Mutating a minibinder against a DUF3303 domain-containing protein

Target, a DUF3303 domain-containing protein from Candidatus Woesearchaeota: MGILFKTYNGKHQLHLYQETWRFADKKDLDSVLSLFSPLEMKKIKMKNVGNFMELEFGGVIVECADLKDLKQKFSLLAEMKDKFQKMVEQKKK

Starting binder: SKALDLFIKTVAEILKHYAKGASESQLERYVRLIVSLAKENGRAPRLFSLPDVDLLMFADWEEDKKGNIFLEILVFPFPKPGANQ

All structures and binding outcomes here are computational predictions, and none comes from an assay.

1. Problem: Should I expect the binder mutation Y18D to leave binding intact, or change it? Solution: Change it, for the worse, in the prediction. Y18, on the binder's first helix, hydrogen-bonds to the backbone of target M1 and rests against target F74. Aspartate only grazes M1 and is probably too short for either job. The starting design remains the reference, the best design so far and the basis for the next variant.

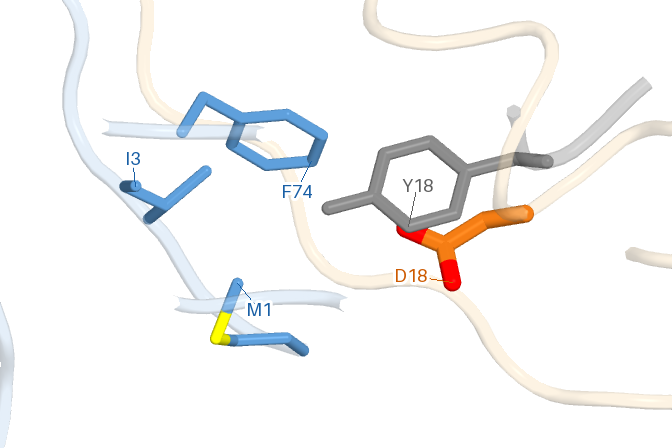
Y18D near target M1, I3 and F74, with the old side chain gray, the new one orange and target residues blue. Dashes in these pictures mark polar contacts in a single prediction; the text goes by what most predictions agree on, which may be fewer bonds.

2. Problem: Would F7Y/L74I be considered affinity-maturing? Solution: No, predicted affinity erodes sharply. In the reference, the binder's helical F7 nestles against target F5, K6, T7 and L67, while L74, on its third strand, meets target L4 and Y17. The variant has no reliably modelled complex. An added hydroxyl may suit F7's largely nonpolar surroundings poorly, but neither mutation is tested alone.

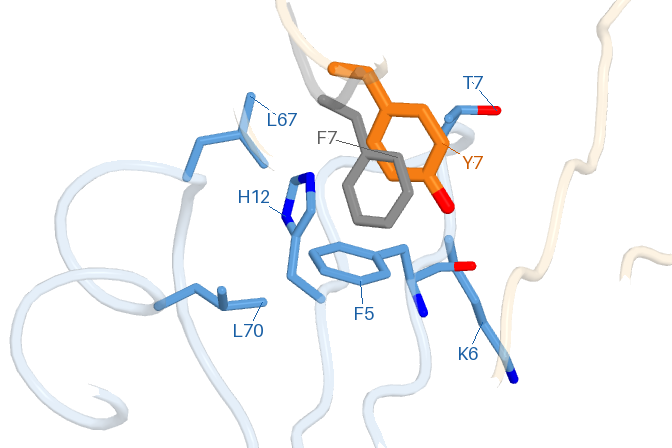
F7Y among target F5, K6, T7, H12, L67 and L70.

3. Problem: Is L6E/L74E harmful or helpful to the complex? Solution: Helpful, as modelled. Binder position 6, on the helix, only brushes target L67 before and after. E74 keeps leucine's contacts with target L4 and Y17 and adds a hydrogen bond to Y17, although binder F76 loses touch with target G2. That bond is a plausible source of the gain, but this pair cannot establish it. Both mutations enter the reference.

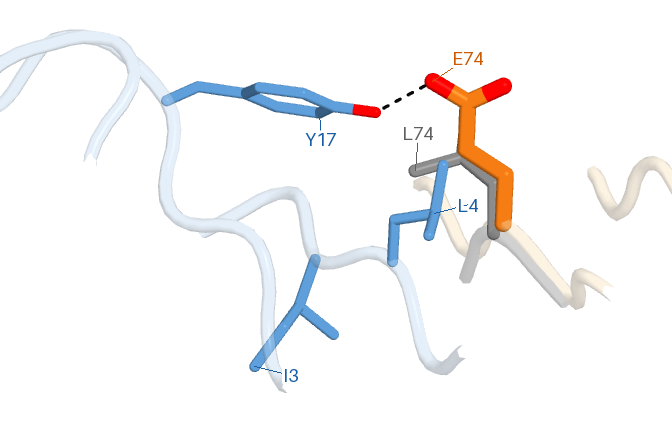
L74E beside target I3, L4 and Y17.

4. Problem: Should I expect E72W to preserve binding, or change it? Solution: Predicted binding becomes much worse. E72, on the binder's third strand, lies against target L4 and K6 and forms a salt bridge with K6. Tryptophan retains the packing but cannot pair with the charge. On the helix, binder E6 gains contact with target L67, but F7 loses target K6, I14 loses target K71, and Y18 loses its hydrogen bond to target M1. The bulky ring may be shifting the whole fit.

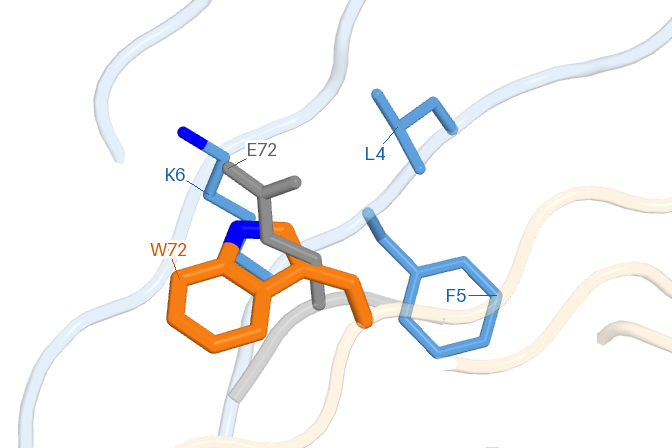
E72W beside target L4, F5 and K6.

5. Problem: Would F7M/F76M count as affinity maturation? Solution: No, computed affinity falls steeply. The binder gives up the F7 ring, set against target F5, K6, T7 and L67, and the F76 ring, which meets target Y17 from the third strand. No dependable binding arrangement emerges. Flexible methionine may be a poor substitute for a flat ring, though either site could be responsible.

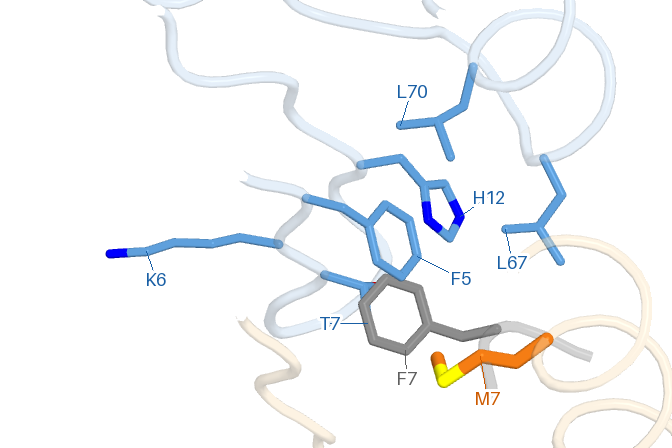
F7M among target F5, K6, T7, H12, L67 and L70.

6. Problem: Is L71K/I73Y harmful or helpful? Solution: Very harmful, according to the prediction. Binder L71 and I73 make backbone hydrogen bonds with target T7 and F5, respectively, joining the binder's third strand to a target strand. The variant cannot be placed with confidence. Added charge or bulk could disrupt that pairing, but the two effects are not separated.

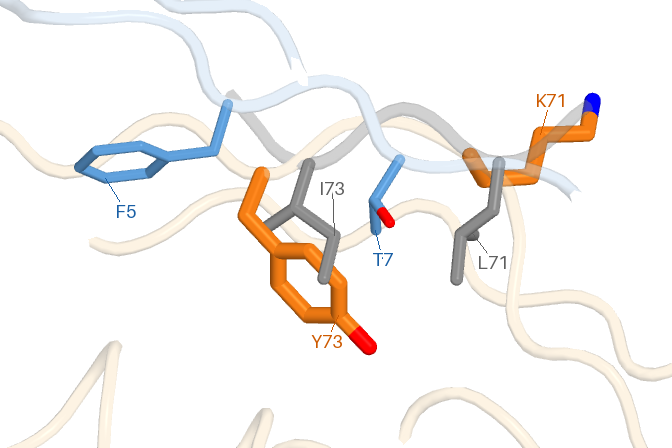
L71K/I73Y opposite target F5 and T7.

7. Problem: Should I expect binding to survive V11W/V75I unchanged? Solution: No, it is predicted to worsen greatly. Binder V11, on the helix, and V75, on the third strand, both press on target F5, and V75 also pairs with the backbone of target I3. The variant's position on the target is uncertain. Both replacements are larger, so crowding around F5 is a reasonable guess, without singling out either.

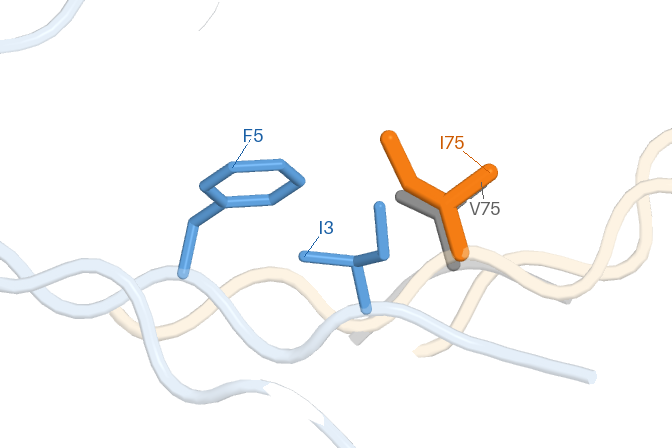
V75I near target I3 and F5.

8. Problem: Would F76W be considered affinity-maturing? Solution: Yes, it matures predicted affinity. Binder F76 lies against target Y17, and tryptophan keeps this contact while also reaching target G2. Both target residues are in loops, and glycine's lack of a side chain probably leaves room for the broader ring. W76 joins the reference.

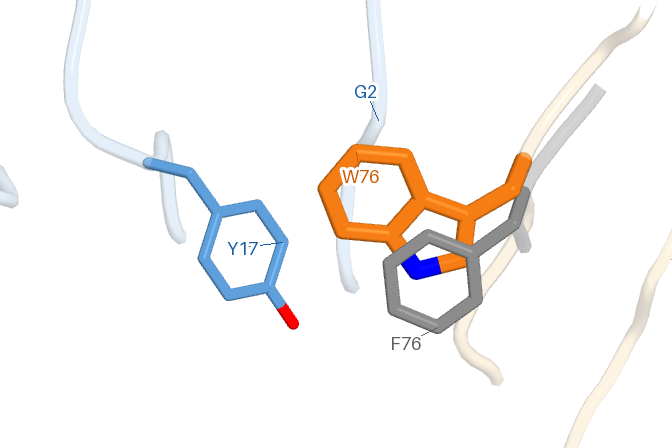
F76W beside target G2 and Y17.

9. Problem: Is F70E harmful or helpful to the complex? Solution: Helpful, in the model. F70, on the binder's third strand, touches target K6 and Y8. Glutamate maintains that packing and adds a salt bridge to K6. An acid suits a neighboring lysine, but the gain could equally come from removing a bulky ring. E70 is carried forward.

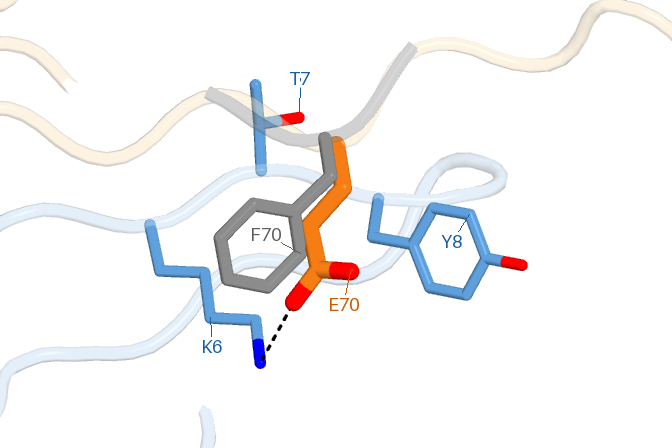
F70E beside target K6, T7 and Y8.

10. Problem: Should I expect E74L to leave binding intact, or change it? Solution: Change it, much for the worse, by prediction. Restoring the binder's original leucine keeps contact with target L4 but loses both the packing and the hydrogen bond with target Y17. Binder F7 also parts from target L67, and binder D64 stops packing against target Y8. This single mutation shows that E74 matters in the current reference, probably through its hold on Y17.

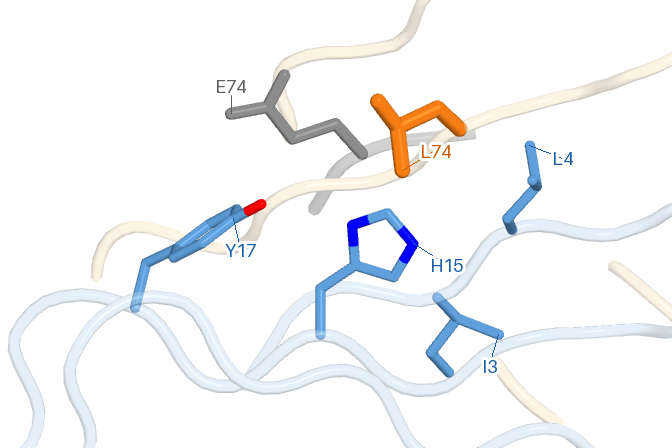
E74L near target I3, L4, H15 and Y17.

11. Problem: Would L71N be an affinity-maturing change? Solution: No, modelled affinity drops substantially. The backbone hydrogen bond from binder position 71 to target T7 survives, yet binder F7 loses target L67. The direct contact does not explain the loss. Leucine may provide nonpolar support between the binder's strand and helix that a polar side chain cannot.

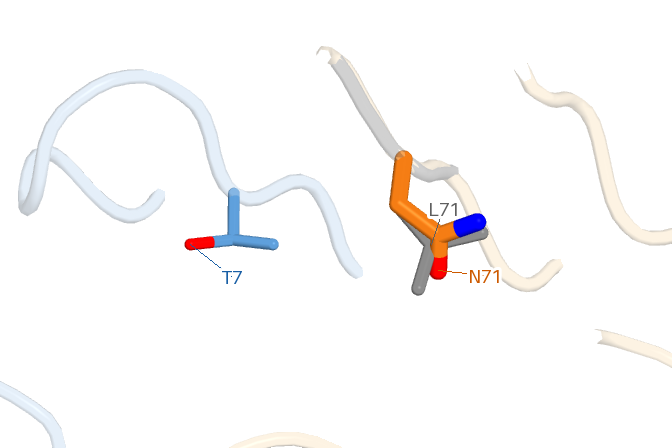
L71N opposite target T7.

12. Problem: Is T10S/E72I harmful or helpful? Solution: It is computed to be severely harmful. The binder's helical T10 normally meets target L67 and K71, while E72 touches target L4 and forms its salt bridge with target K6. No trustworthy complex is obtained. Serine removes a methyl group and isoleucine removes the charge. The latter echoes E72W, although T10S may also contribute.

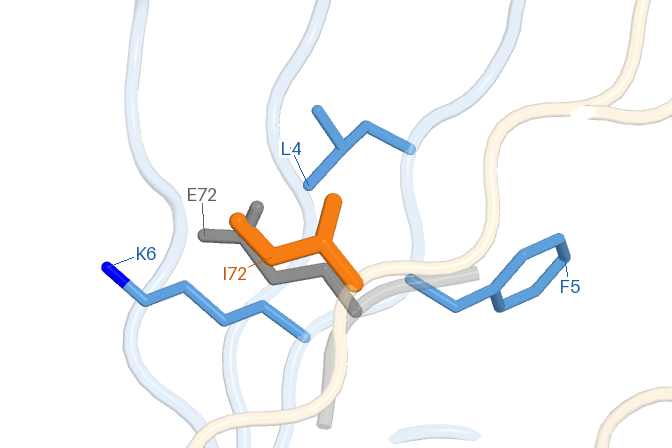
E72I beside target L4, F5 and K6.

13. Problem: Should I expect I73L to preserve binding, or change it? Solution: Change it, for the worse, as predicted. Binder position 73 keeps its backbone hydrogen bond to target F5, but farther along, binder P77 loses target M1. Isoleucine branches at its beta carbon, a shape that favors strands, so the equally large leucine may hold this strand less well.

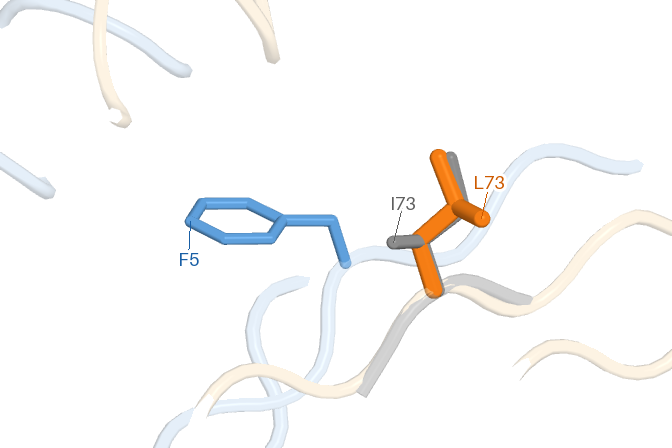
I73L opposite target F5.

14. Problem: Would E70V be considered affinity-maturing? Solution: No, predicted affinity stays about flat, and the reference keeps E70. The binder's valine still touches target Y8 but gives up the packing and salt bridge with target K6. That bridge therefore looks dispensable. F70E may have helped mainly by removing phenylalanine, or valine's preference for strands may offset the lost charge.

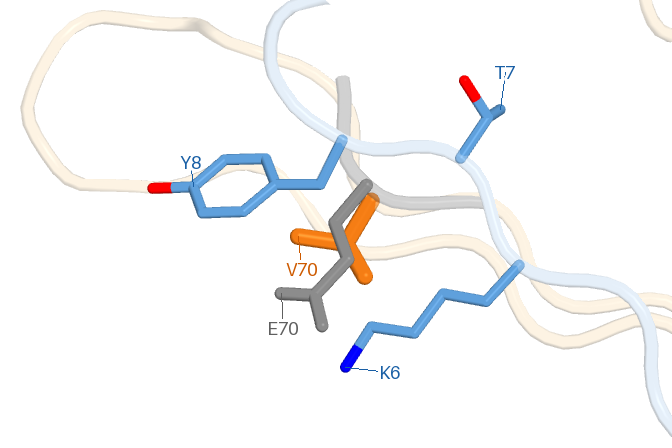
E70V beside target K6, T7 and Y8.

15. Problem: Is I69Y harmful or helpful to the complex? Solution: Harmful, in the prediction. Either residue at this position on the binder's third strand only skims target T7, Y8 and N9. The losses appear elsewhere: binder D64 gives up its hydrogen bond and packing with target Y8, and binder F7 leaves target L67. The large ring may disturb the binder's own packing.

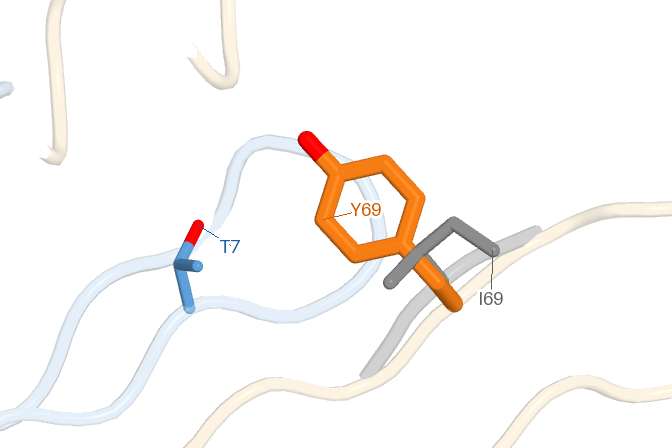
I69Y near target T7.

16. Problem: Should I expect I73V to leave binding intact, or change it? Solution: Leave it essentially intact, as computed. The binder's backbone hydrogen bond to target F5 persists. Valine is smaller than isoleucine but shares the beta branch that leucine lacks, suggesting that shape matters more than volume here. The reference retains I73.

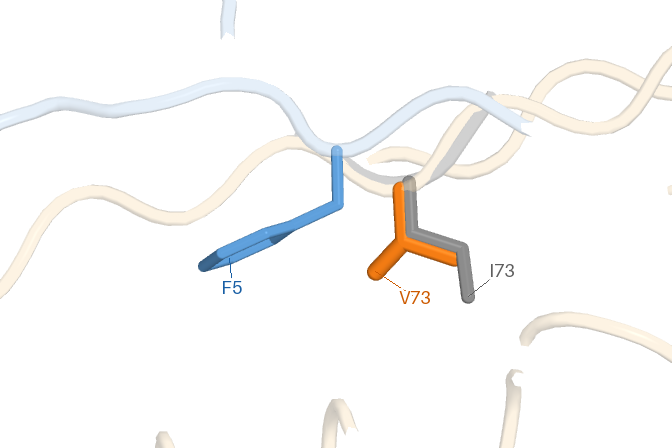
I73V opposite target F5.

17. Problem: Would I69V count as affinity maturation? Solution: No, expected affinity is roughly unchanged. Like isoleucine, the binder's valine makes only glancing contact with target T7, Y8 and N9. Set beside I69Y, this suggests that the site tolerates slight trimming better than added bulk. The reference retains I69.

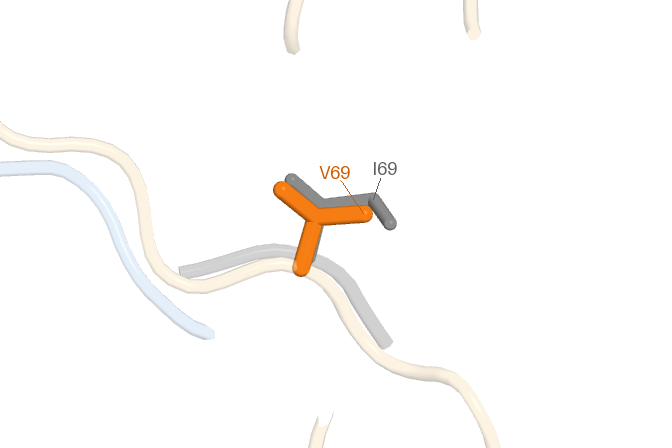
I69V, with no target residue close enough to be drawn.

The best design overall carries L6E/F70E/L74E/F76W. It is predicted to bind far better than the starting design, with a confidently modelled interface.

Final binder: SKALDEFIKTVAEILKHYAKGASESQLERYVRLIVSLAKENGRAPRLFSLPDVDLLMFADWEEDKKGNIELEIEVWPFPKPGANQ

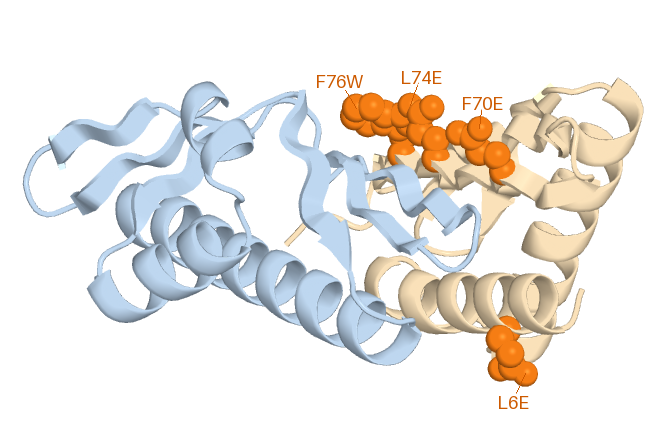
The whole final complex, with the target pale blue, the binder pale orange and side chains that differ from the start as orange spheres.

For this target, the predictions favor a binder strand whose positions 71, 73 and 75 pair with the backbone of target T7, F5 and I3. They favor nonpolar leucine over asparagine at binder position 71, and beta-branched isoleucine or valine at 73 and nearby 69. On the strand's other face, they favor glutamate at 72 for target K6, glutamate at 74 for target Y17, and tryptophan at 76 for target G2 and Y17. Binder position 70 does about equally well with glutamate or valine.

Alongside the strand, the modelled helix covers target F5, L67, K71 and F74 with binder F7, T10, V11, I14 and H17, while binder E13 pairs with target K71 and binder Y18 reaches the backbone of target M1. The predictions argue against aspartate at binder position 18, aromatic bulk at 69, 70 or 72, and leucine at 73 or 74. Binder F7, T10, V11 and V75 are safest left alone, although the evidence against replacing them comes only from paired mutations.